Scientist: The target is holo-[acyl-carrier-protein] synthase from Bacillales, which attaches phosphopantetheine to acyl carrier protein. The site is formed mainly by helices and a neighboring loop.

The target sequence is: MIFGIGLDIQSIAQIDASIRKQGEYFLRRIYTGQEIDYCSSKENASQHFAARWAVKEAFSKAAGTGIARGLCFRDVETVHLKTGQPHIVLYGKALDLCEQHDLRVLVSITHSEEYAAAQIILCSRLEDE

The starting 92-residue minibinder is: PNLTERLQELRKEYTAEFNAIFNSSLSNDEKHARLVAYASAALAKAAGILEKVRKENGGTPQGKKEMEETRDLKDYAENISLYLLVKLNGQQ

Computed backbone of the complex, before any changes:
């Protein structure tokens, strides 16, 4: 059963400007250390940061709370499996929500030259009959 | 009014002022400066409230609840300011 769905599209230029204007403070408040290390290792770092922002926003929409209403940006972490596939690790109130409702998190990420987009689906864990 | 009601009023005040700055006719550079300055003041105020509750009631169930509510206000002020600063960069 689907608990919630969220979609976000984020301008890469907006994220790039925030990084340039506020630097390490912006990064450390929004992203985990692992996310910062990953994104900063890439040639198009701002694209990867924008994608993680879009994931965090999409999650908050799927959860029905909005990031500003009680979920911390860093509670929704994007990591990459050995296959390169994105996977979501949850902390804090985001983790509590998913444990309370027995939810799994599905993520899809895409980008263009100007935007990054992410979709989150929160759904019941698969059960045997 | 108890602290919970005061924190709710502060949240409304922060929301109104952050949005007023963002929606004003000021230049984007001035909006940016005003958002950062207001956020710093809001965070400092919330931090002061948190420390006072910790010292006065930190070990009681009510004090722990009040500390969590105050942390939520602090997080709210920070998150809304960073969110609006990102969105401001697209307006020019």
């Amino acid at each position: 059963m689907i608990f919630g769905i969220g979609l976000d599209i984020q301008s890469i230029a907006q994220i790039d400007a925030s990084i340039r204007k506020q630097g390490e403070y912006f990064l450390r408040r929004i992203y985990t250390g692992q996310e910062i290390d990953y994104c900063s290792s890439k040639e198009n770092a701002s694209q990867h940061f924008a994608a993680r922002w879009a994931v965090k926003e999409a999650f908050s929409k799927a959860a029905g709370t909005g990031i500003a209403r009680g979920l911390c940006f860093r509670d929704v972490e994007t990591v990459h499996l050995k296959t390169g596939q994105p996977h979501i690790v949850l902390y804090g109130k985001a983790l509590d929500l998913c444990e309370q409702h027995d939810l799994r998190v599905l993520v899809s990420i895409t980008h263009s030259e100007e935007y990054a987009a992410a979709q989150i689906i929160l759904c019941s864990r698969l059960e045997d009959e | 009014p108890n602290l919970t009601e005061r924190l709710q009023e502060l949240r409304k005040e922060y929301t109104a002022e952050f949005n007023a700055i963002f929606n004003s006719s000021l230049s984007n550079d001035e909006k940016h400066a005003r958002l950062v300055a207001y956020a710093s003041a809001a965070l400092a105020k919330a931090a002061g409230i948190l420390e006072k509750v910790r010292k006065e009631n930190g070990g009681t169930p009510q004090g722990k609840k009040e500390m969590e509510e105050t942390r939520d206000l602090k997080d709210y002020a920070e998150n809304i300011s960073l969110y609006l600063l990102v969105k401001l960069n697209g307006q020019q």

Colleague: It meets that site chiefly through its third helix. Every structure and binding effect here, however believable, is computed rather than measured. Each mutant is built on and compared with the parent, the best design so far.

Scientist: What does isoleucine in place of the binder's Leu82 do?

Colleague: Leu82 rests against target Tyr25, Arg29 and Ile30. The mutant ranks worse. It has no reliable placement, so I can only infer that branching nearer the backbone fits poorly.

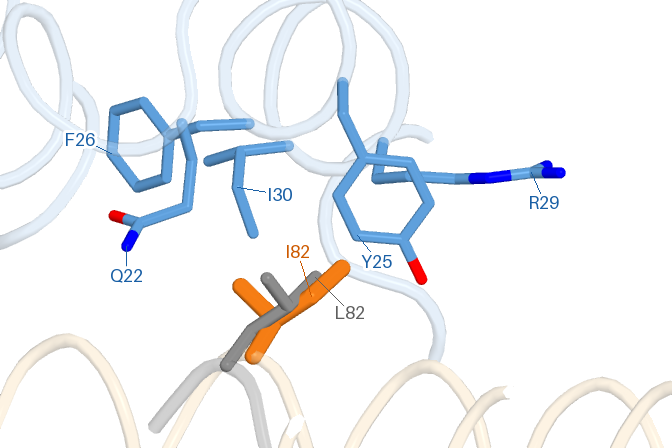
Isoleucine in place of Leu82 near target Tyr25, Arg29 and Ile30, with the old side chain gray, the new orange and target residues blue. The close-ups each come from a single predicted structure, whose polar contacts are dashed; the text counts only contacts that most of the models share.

Scientist: And leucine in place of Tyr83, with phenylalanine in place of Leu85?

Colleague: Tyr83 lies against target Trp53 and Glu57, while Leu85 grazes target Ser18 and Gln22. Predicted binding is reduced. The pose is uncertain; losing a ring beside the tryptophan may matter, but so may added bulk at 85.

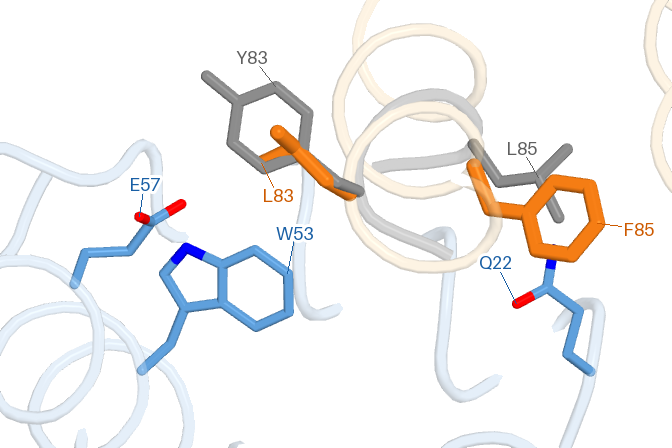
Leucine in place of Tyr83 and phenylalanine in place of Leu85, near target Gln22, Trp53 and Glu57.

Scientist: Tryptophan in place of Tyr76, and histidine in place of Lys87?

Colleague: Tyr76 contacts target Ala68, and Lys87 hydrogen-bonds to target Gln10 and Gln14. The calculation disfavors the pair. Without a dependable structure, I cannot blame either.

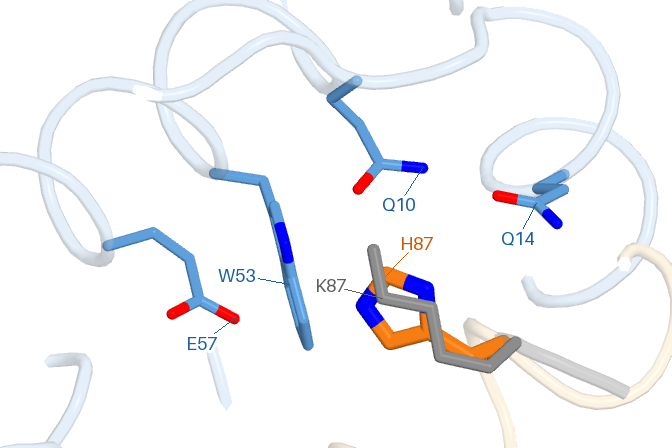
Histidine in place of Lys87, near target Gln10 and Gln14.

Scientist: What about glutamate in place of Leu43, tyrosine in place of Asp75 and phenylalanine in place of Tyr83?

Colleague: Leu43, on the second helix, brushes target Tyr25. Asp75 forms a salt bridge with target Arg29, and Tyr83 meets target Trp53 and Glu57. Predicted affinity increases greatly, and this becomes the parent. Glu43 takes over the salt bridge, Tyr75 lies on target Gly70 and Cys72, and Phe83 touches the old partners lightly. The binder's Asn79 also gains a hydrogen bond to the backbone of target Leu71. Relocating the acid plausibly frees position 75 to cover the loop, though no mutation is isolated.

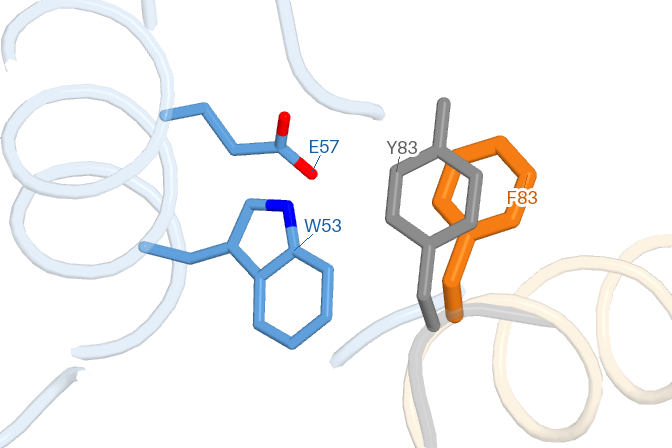
Phenylalanine in place of Tyr83, near target Trp53 and Glu57.

Scientist: Valine in place of Ala39, with glutamine in place of Asp72?

Colleague: Ala39 skims target Tyr25, and Asp72 makes a salt bridge with target Lys93. This ranks far worse. Val39 still only skims, while Gln72 has no lasting contact, suggesting the lost charge pair is costly.

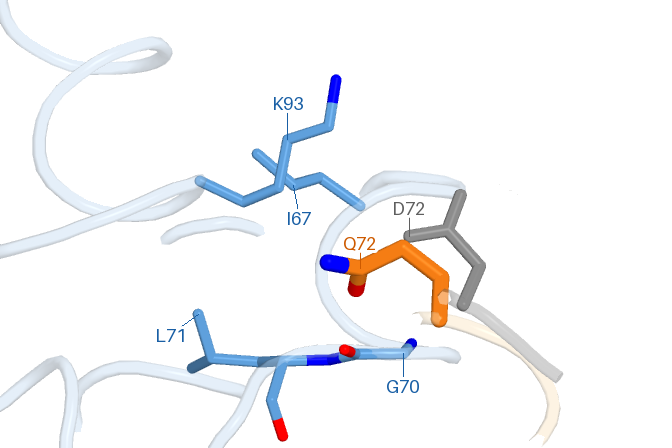
Glutamine in place of Asp72, near target Leu71 and Lys93.

Scientist: How does lysine in place of Ser40 fare?

Colleague: Ser40, on the second helix, just reaches target Tyr25. Predicted binding is essentially unchanged, so the parent stays. Lysine lies against the ring, perhaps gaining too little to offset restraining its flexible chain.

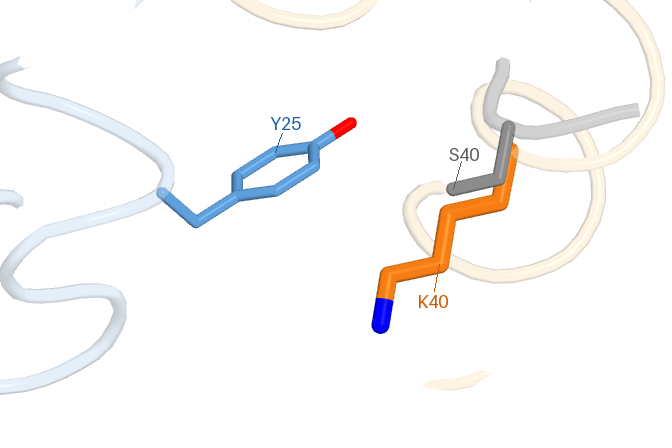
Lysine in place of Ser40, near target Tyr25.

Scientist: And threonine in place of Ser40, with glutamine in place of Glu78?

Colleague: Ser40 has that same faint contact; Glu78 leans on target Arg29 and forms salt bridges with it and target Arg74. Predicted binding is improved, and both mutations carry forward. Thr40 stays marginal, and Gln78 keeps the packing without the bridges. With Glu43 already pairing with target Arg29, another acid may be unhelpful, though threonine could contribute.

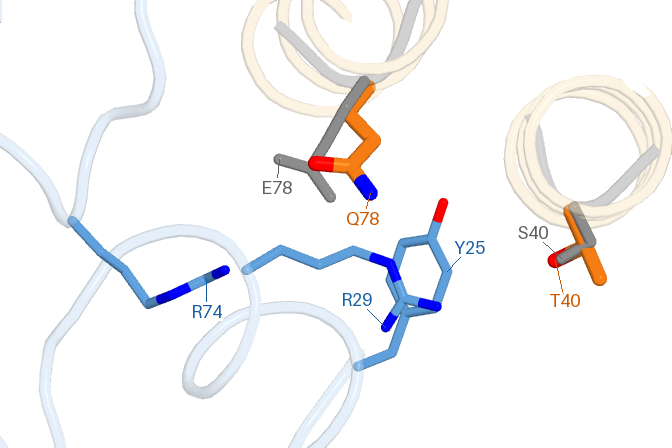
Glutamine in place of Glu78 and threonine in place of Ser40, near target Tyr25, Arg29 and Arg74.

Scientist: What of aspartate in place of Gln78?

Colleague: Gln78 rests on target Arg29. Predicted affinity decreases sharply. Asp78 keeps that contact and adds a salt bridge, so the contacts don't explain it. Aspartate's weak helix preference or repulsion from the binder's Glu43 might.

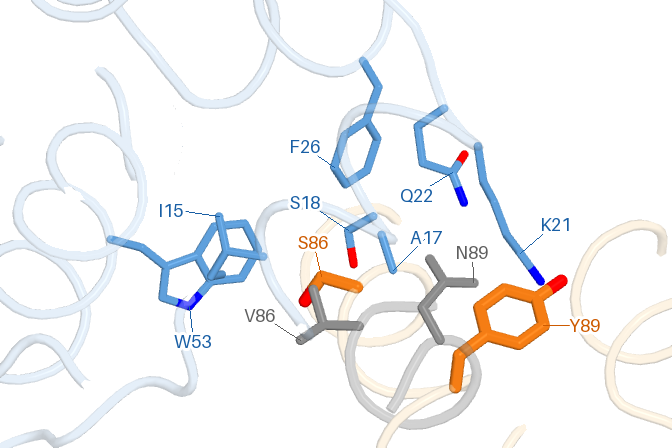
Serine in place of Val86 and tyrosine in place of Asn89, near target Ala17, Ser18, Phe26 and Trp53.

Scientist: And, on the same parent, lysine in place of Glu68, serine in place of Val86 and tyrosine in place of Asn89?

Colleague: Glu68 pairs with target Lys93, and Val86 nestles against target Gln14, Phe26 and Trp53. Asn89 touches target Ala17 and hydrogen-bonds to target Ser18 and Gln22. This is a far poorer predicted binder, with no settled pose. Charge reversal, lost nonpolar packing and crowding are all possible causes.

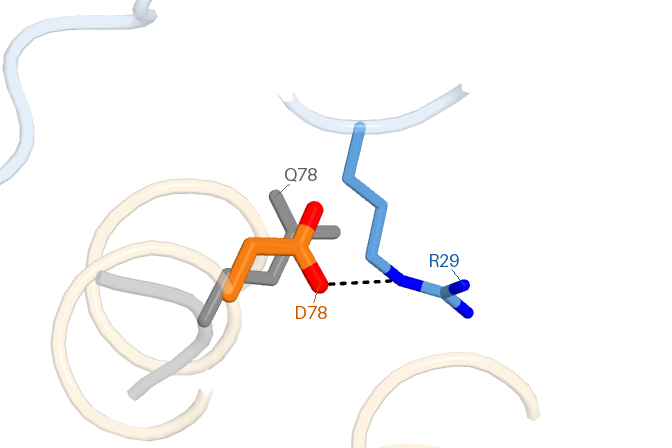
Aspartate in place of Gln78, near target Arg29.

Scientist: Tryptophan in place of Arg11, and methionine in place of Asp72?

Colleague: Arg11, on the first helix, grazes target Ala68 and Arg69; Asp72 pairs with target Lys93. The calculation strongly disfavors this mutant and cannot place it reliably. Removing that acid is again a suspect, alongside the bulky tryptophan.

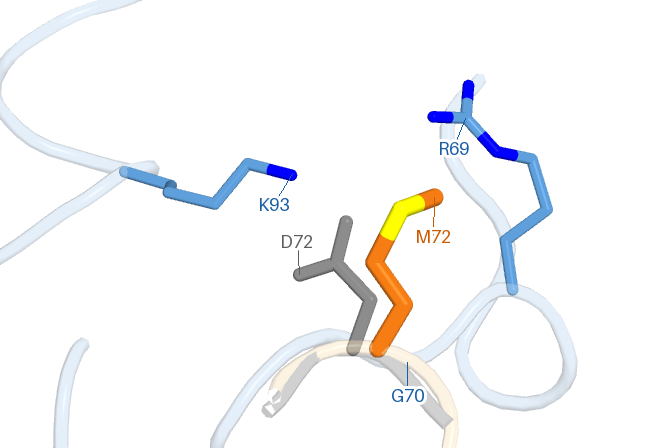
Methionine in place of Asp72, overlaid on the parent's pose, near target Arg69, Gly70 and Lys93.

Scientist: Suppose glutamate in place of Arg11, tyrosine in place of Leu85 and glutamine in place of Asn89?

Colleague: Arg11 skirts the loop, Leu85 contacts target Gln22 and Tyr25, and Asn89 bonds to target Ser18 and Gln22. Predicted binding is greatly reduced. Glu11 gains a salt bridge to target Arg69, and Tyr85 meets target Ser18, Lys21 and Gln22. Gln89 touches target Gln14 and Ala17 without the hydrogen bonds, whose loss may outweigh the gains.

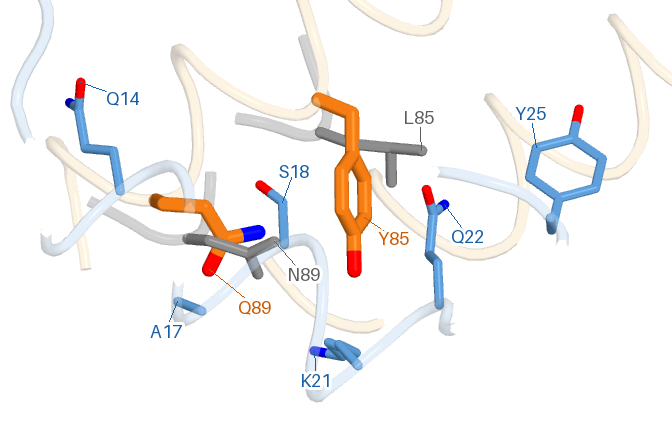
Glutamine in place of Asn89 and tyrosine in place of Leu85, near target Ala17, Ser18, Lys21 and Gln22.

Scientist: Glutamine in place of Asn79, isoleucine in place of Phe83 and alanine in place of Val86?

Colleague: Asn79 hydrogen-bonds to the backbone of target Ile67 and Leu71, while Phe83 and Val86 both contact target Trp53. The mutant ranks far worse. Gln79 bonds to the backbone of target Leu71 and Phe73 instead. Ile83 and Ala86 still reach the tryptophan, but probably fill the space less well.

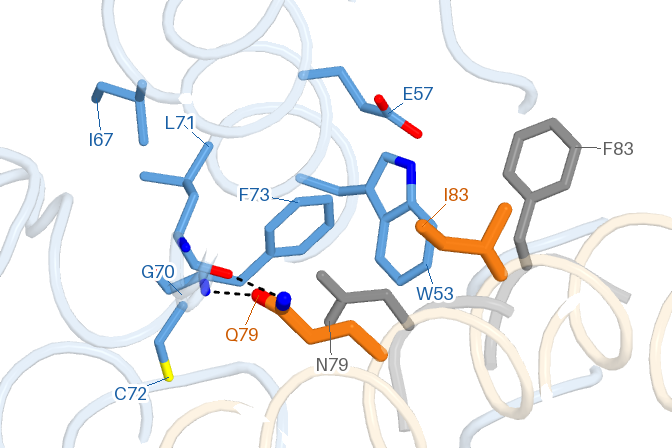
Glutamine in place of Asn79 and isoleucine in place of Phe83, near target Trp53, Ile67, Leu71 and Phe73.

Scientist: And histidine in place of Gln78, with methionine in place of Asn79?

Colleague: Gln78 lies along target Arg29, and Asn79 holds the loop backbone. Predicted affinity decreases steeply, leaving no trustworthy pose. Methionine cannot replace the amide's hydrogen bonds, a likely cost, though histidine may share the blame.

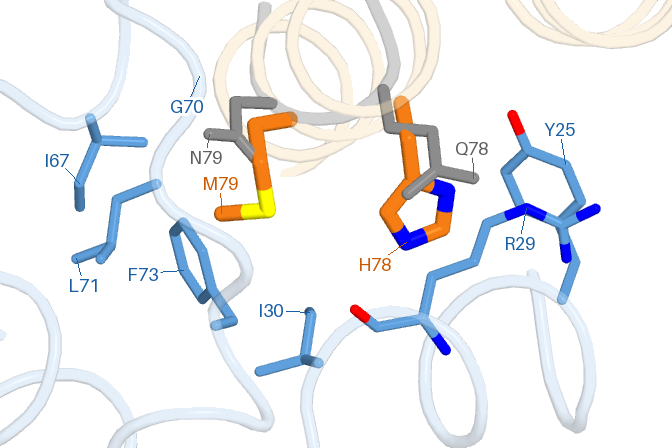
Methionine in place of Asn79 and histidine in place of Gln78, overlaid on the parent's pose, near target Arg29, Ile67 and Leu71.

Scientist: Valine in place of Ile80, tyrosine in place of Leu82 and alanine in place of Gly90?

Colleague: Ile80 has no persistent target contact, Leu82 sits against target Phe26 and Ile30, and Gly90 brushes target Gln14. The result is a much poorer predicted binder. Its placement is unresolved; tyrosine may be too large for leucine's niche.

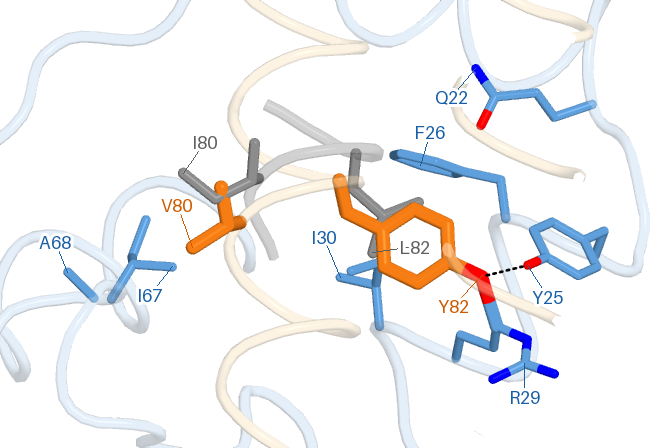
Tyrosine in place of Leu82 and valine in place of Ile80, near target Phe26, Ile30 and Ile67.

Scientist: What about isoleucine in place of Val36, and tyrosine in place of Lys87?

Colleague: Val36 contacts target Tyr25, and Lys87 now only grazes target Gln14. The mutant ranks about level and is not kept. Both replacements make the same contacts, suggesting some tolerance here.

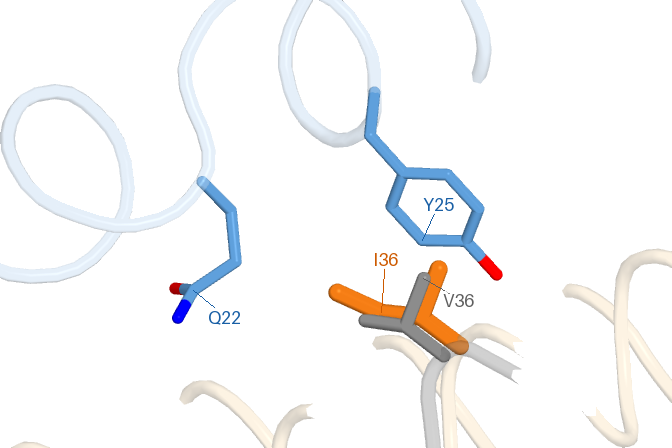
Isoleucine in place of Val36, near target Gln22 and Tyr25.

Scientist: Leucine in place of Tyr76?

Colleague: Tyr76 covers target Ala68 and Arg69. Predicted binding is about the same, and tyrosine stays. Leucine only skims target Arg69 and Gly70, and Asn79 loses its bond to target Ile67, so those interactions seem dispensable.

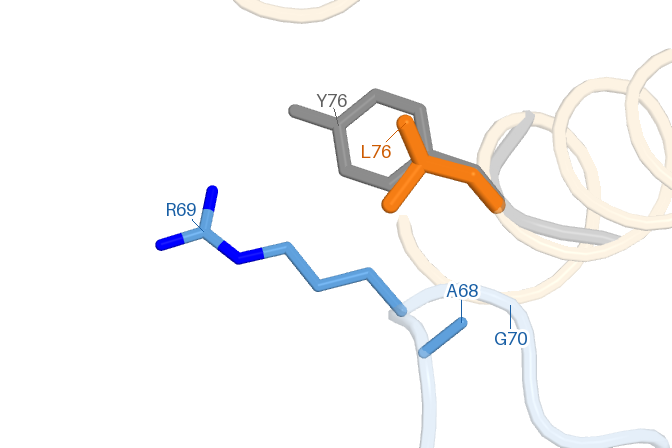
Leucine in place of Tyr76, near target Ala68, Arg69 and Gly70.

Scientist: And alanine in place of His32?

Colleague: His32, on the second helix, presses against target Lys21. This ranks better and becomes the parent. Ala32 merely brushes target Gln22. The contacts offer no clear explanation, though alanine may relieve crowding or steady the helix.

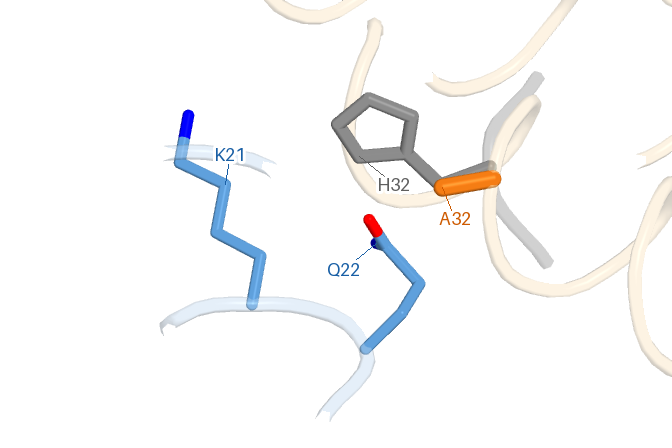
Alanine in place of His32, near target Lys21 and Gln22.

Scientist: Serine in place of Ala20, with aspartate in place of Leu82?

Colleague: Ala20, on the first helix, makes no regular contact; Leu82 sits among target Tyr25, Phe26, Arg29, Ile30 and Trp53. Predicted affinity decreases. Ser20 stays out of contact, while Asp82 gains a salt bridge to target Arg29 but loses the aromatic contacts, probably a poor trade.

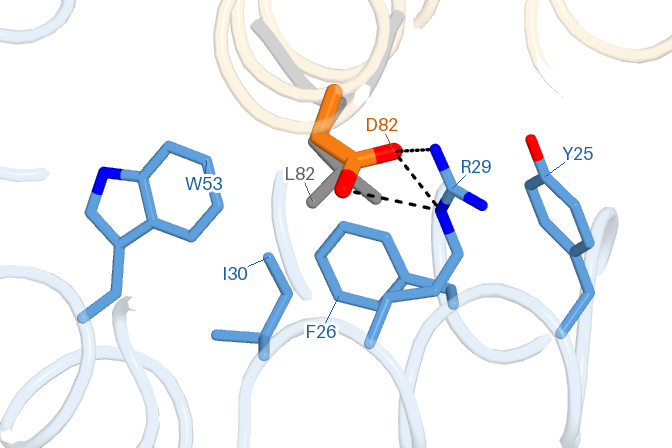
Aspartate in place of Leu82, near target Tyr25, Phe26, Arg29, Ile30 and Trp53.

Scientist: Which design is best overall?

Colleague: The one carrying Ala32, Thr40, Glu43, Tyr75, Gln78 and Phe83, which ranks far better than the start.

Its sequence is: PNLTERLQELRKEYTAEFNAIFNSSLSNDEKAARLVAYATAAEAKAAGILEKVRKENGGTPQGKKEMEETRDLKYYAQNISLFLLVKLNGQQ

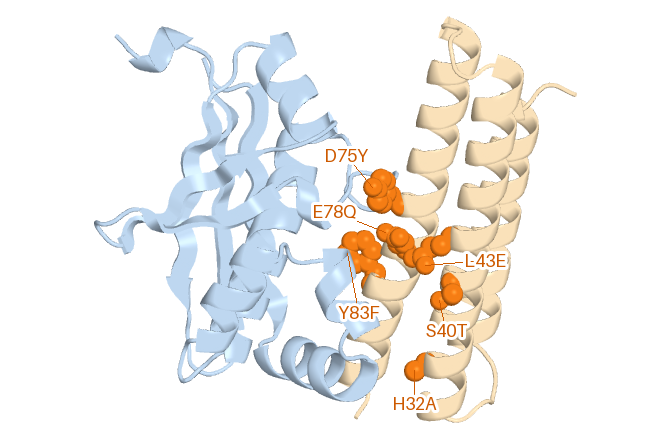
The final complex, with the target pale blue, the binder pale orange and side chains that differ from the start as orange spheres.

Scientist: So what does this target want from a binder?

Colleague: The predictions favor a nonpolar center, with Leu82, Phe83 and Val86 around target Trp53 and its hydrophobic neighbors. At the target's loop, they favor Asn79's short amide for backbone hydrogen bonds and Tyr75's ring for packing. At the edges, the acids Glu43 and Asp72 meet target Arg29 and Lys93, and Asn89 bonds to target Ser18 and Gln22. Neutral glutamine suits binder position 78, and small alanine suits 32.

They disfavor aspartate at 78 and isoleucine at 82. Combined mutants also caution, less certainly, against charge or bulk at 82, removing the acid at 72, shrinking 83 and 86, or lengthening the amides at 79 and 89. An added salt bridge does not by itself ensure better predicted binding.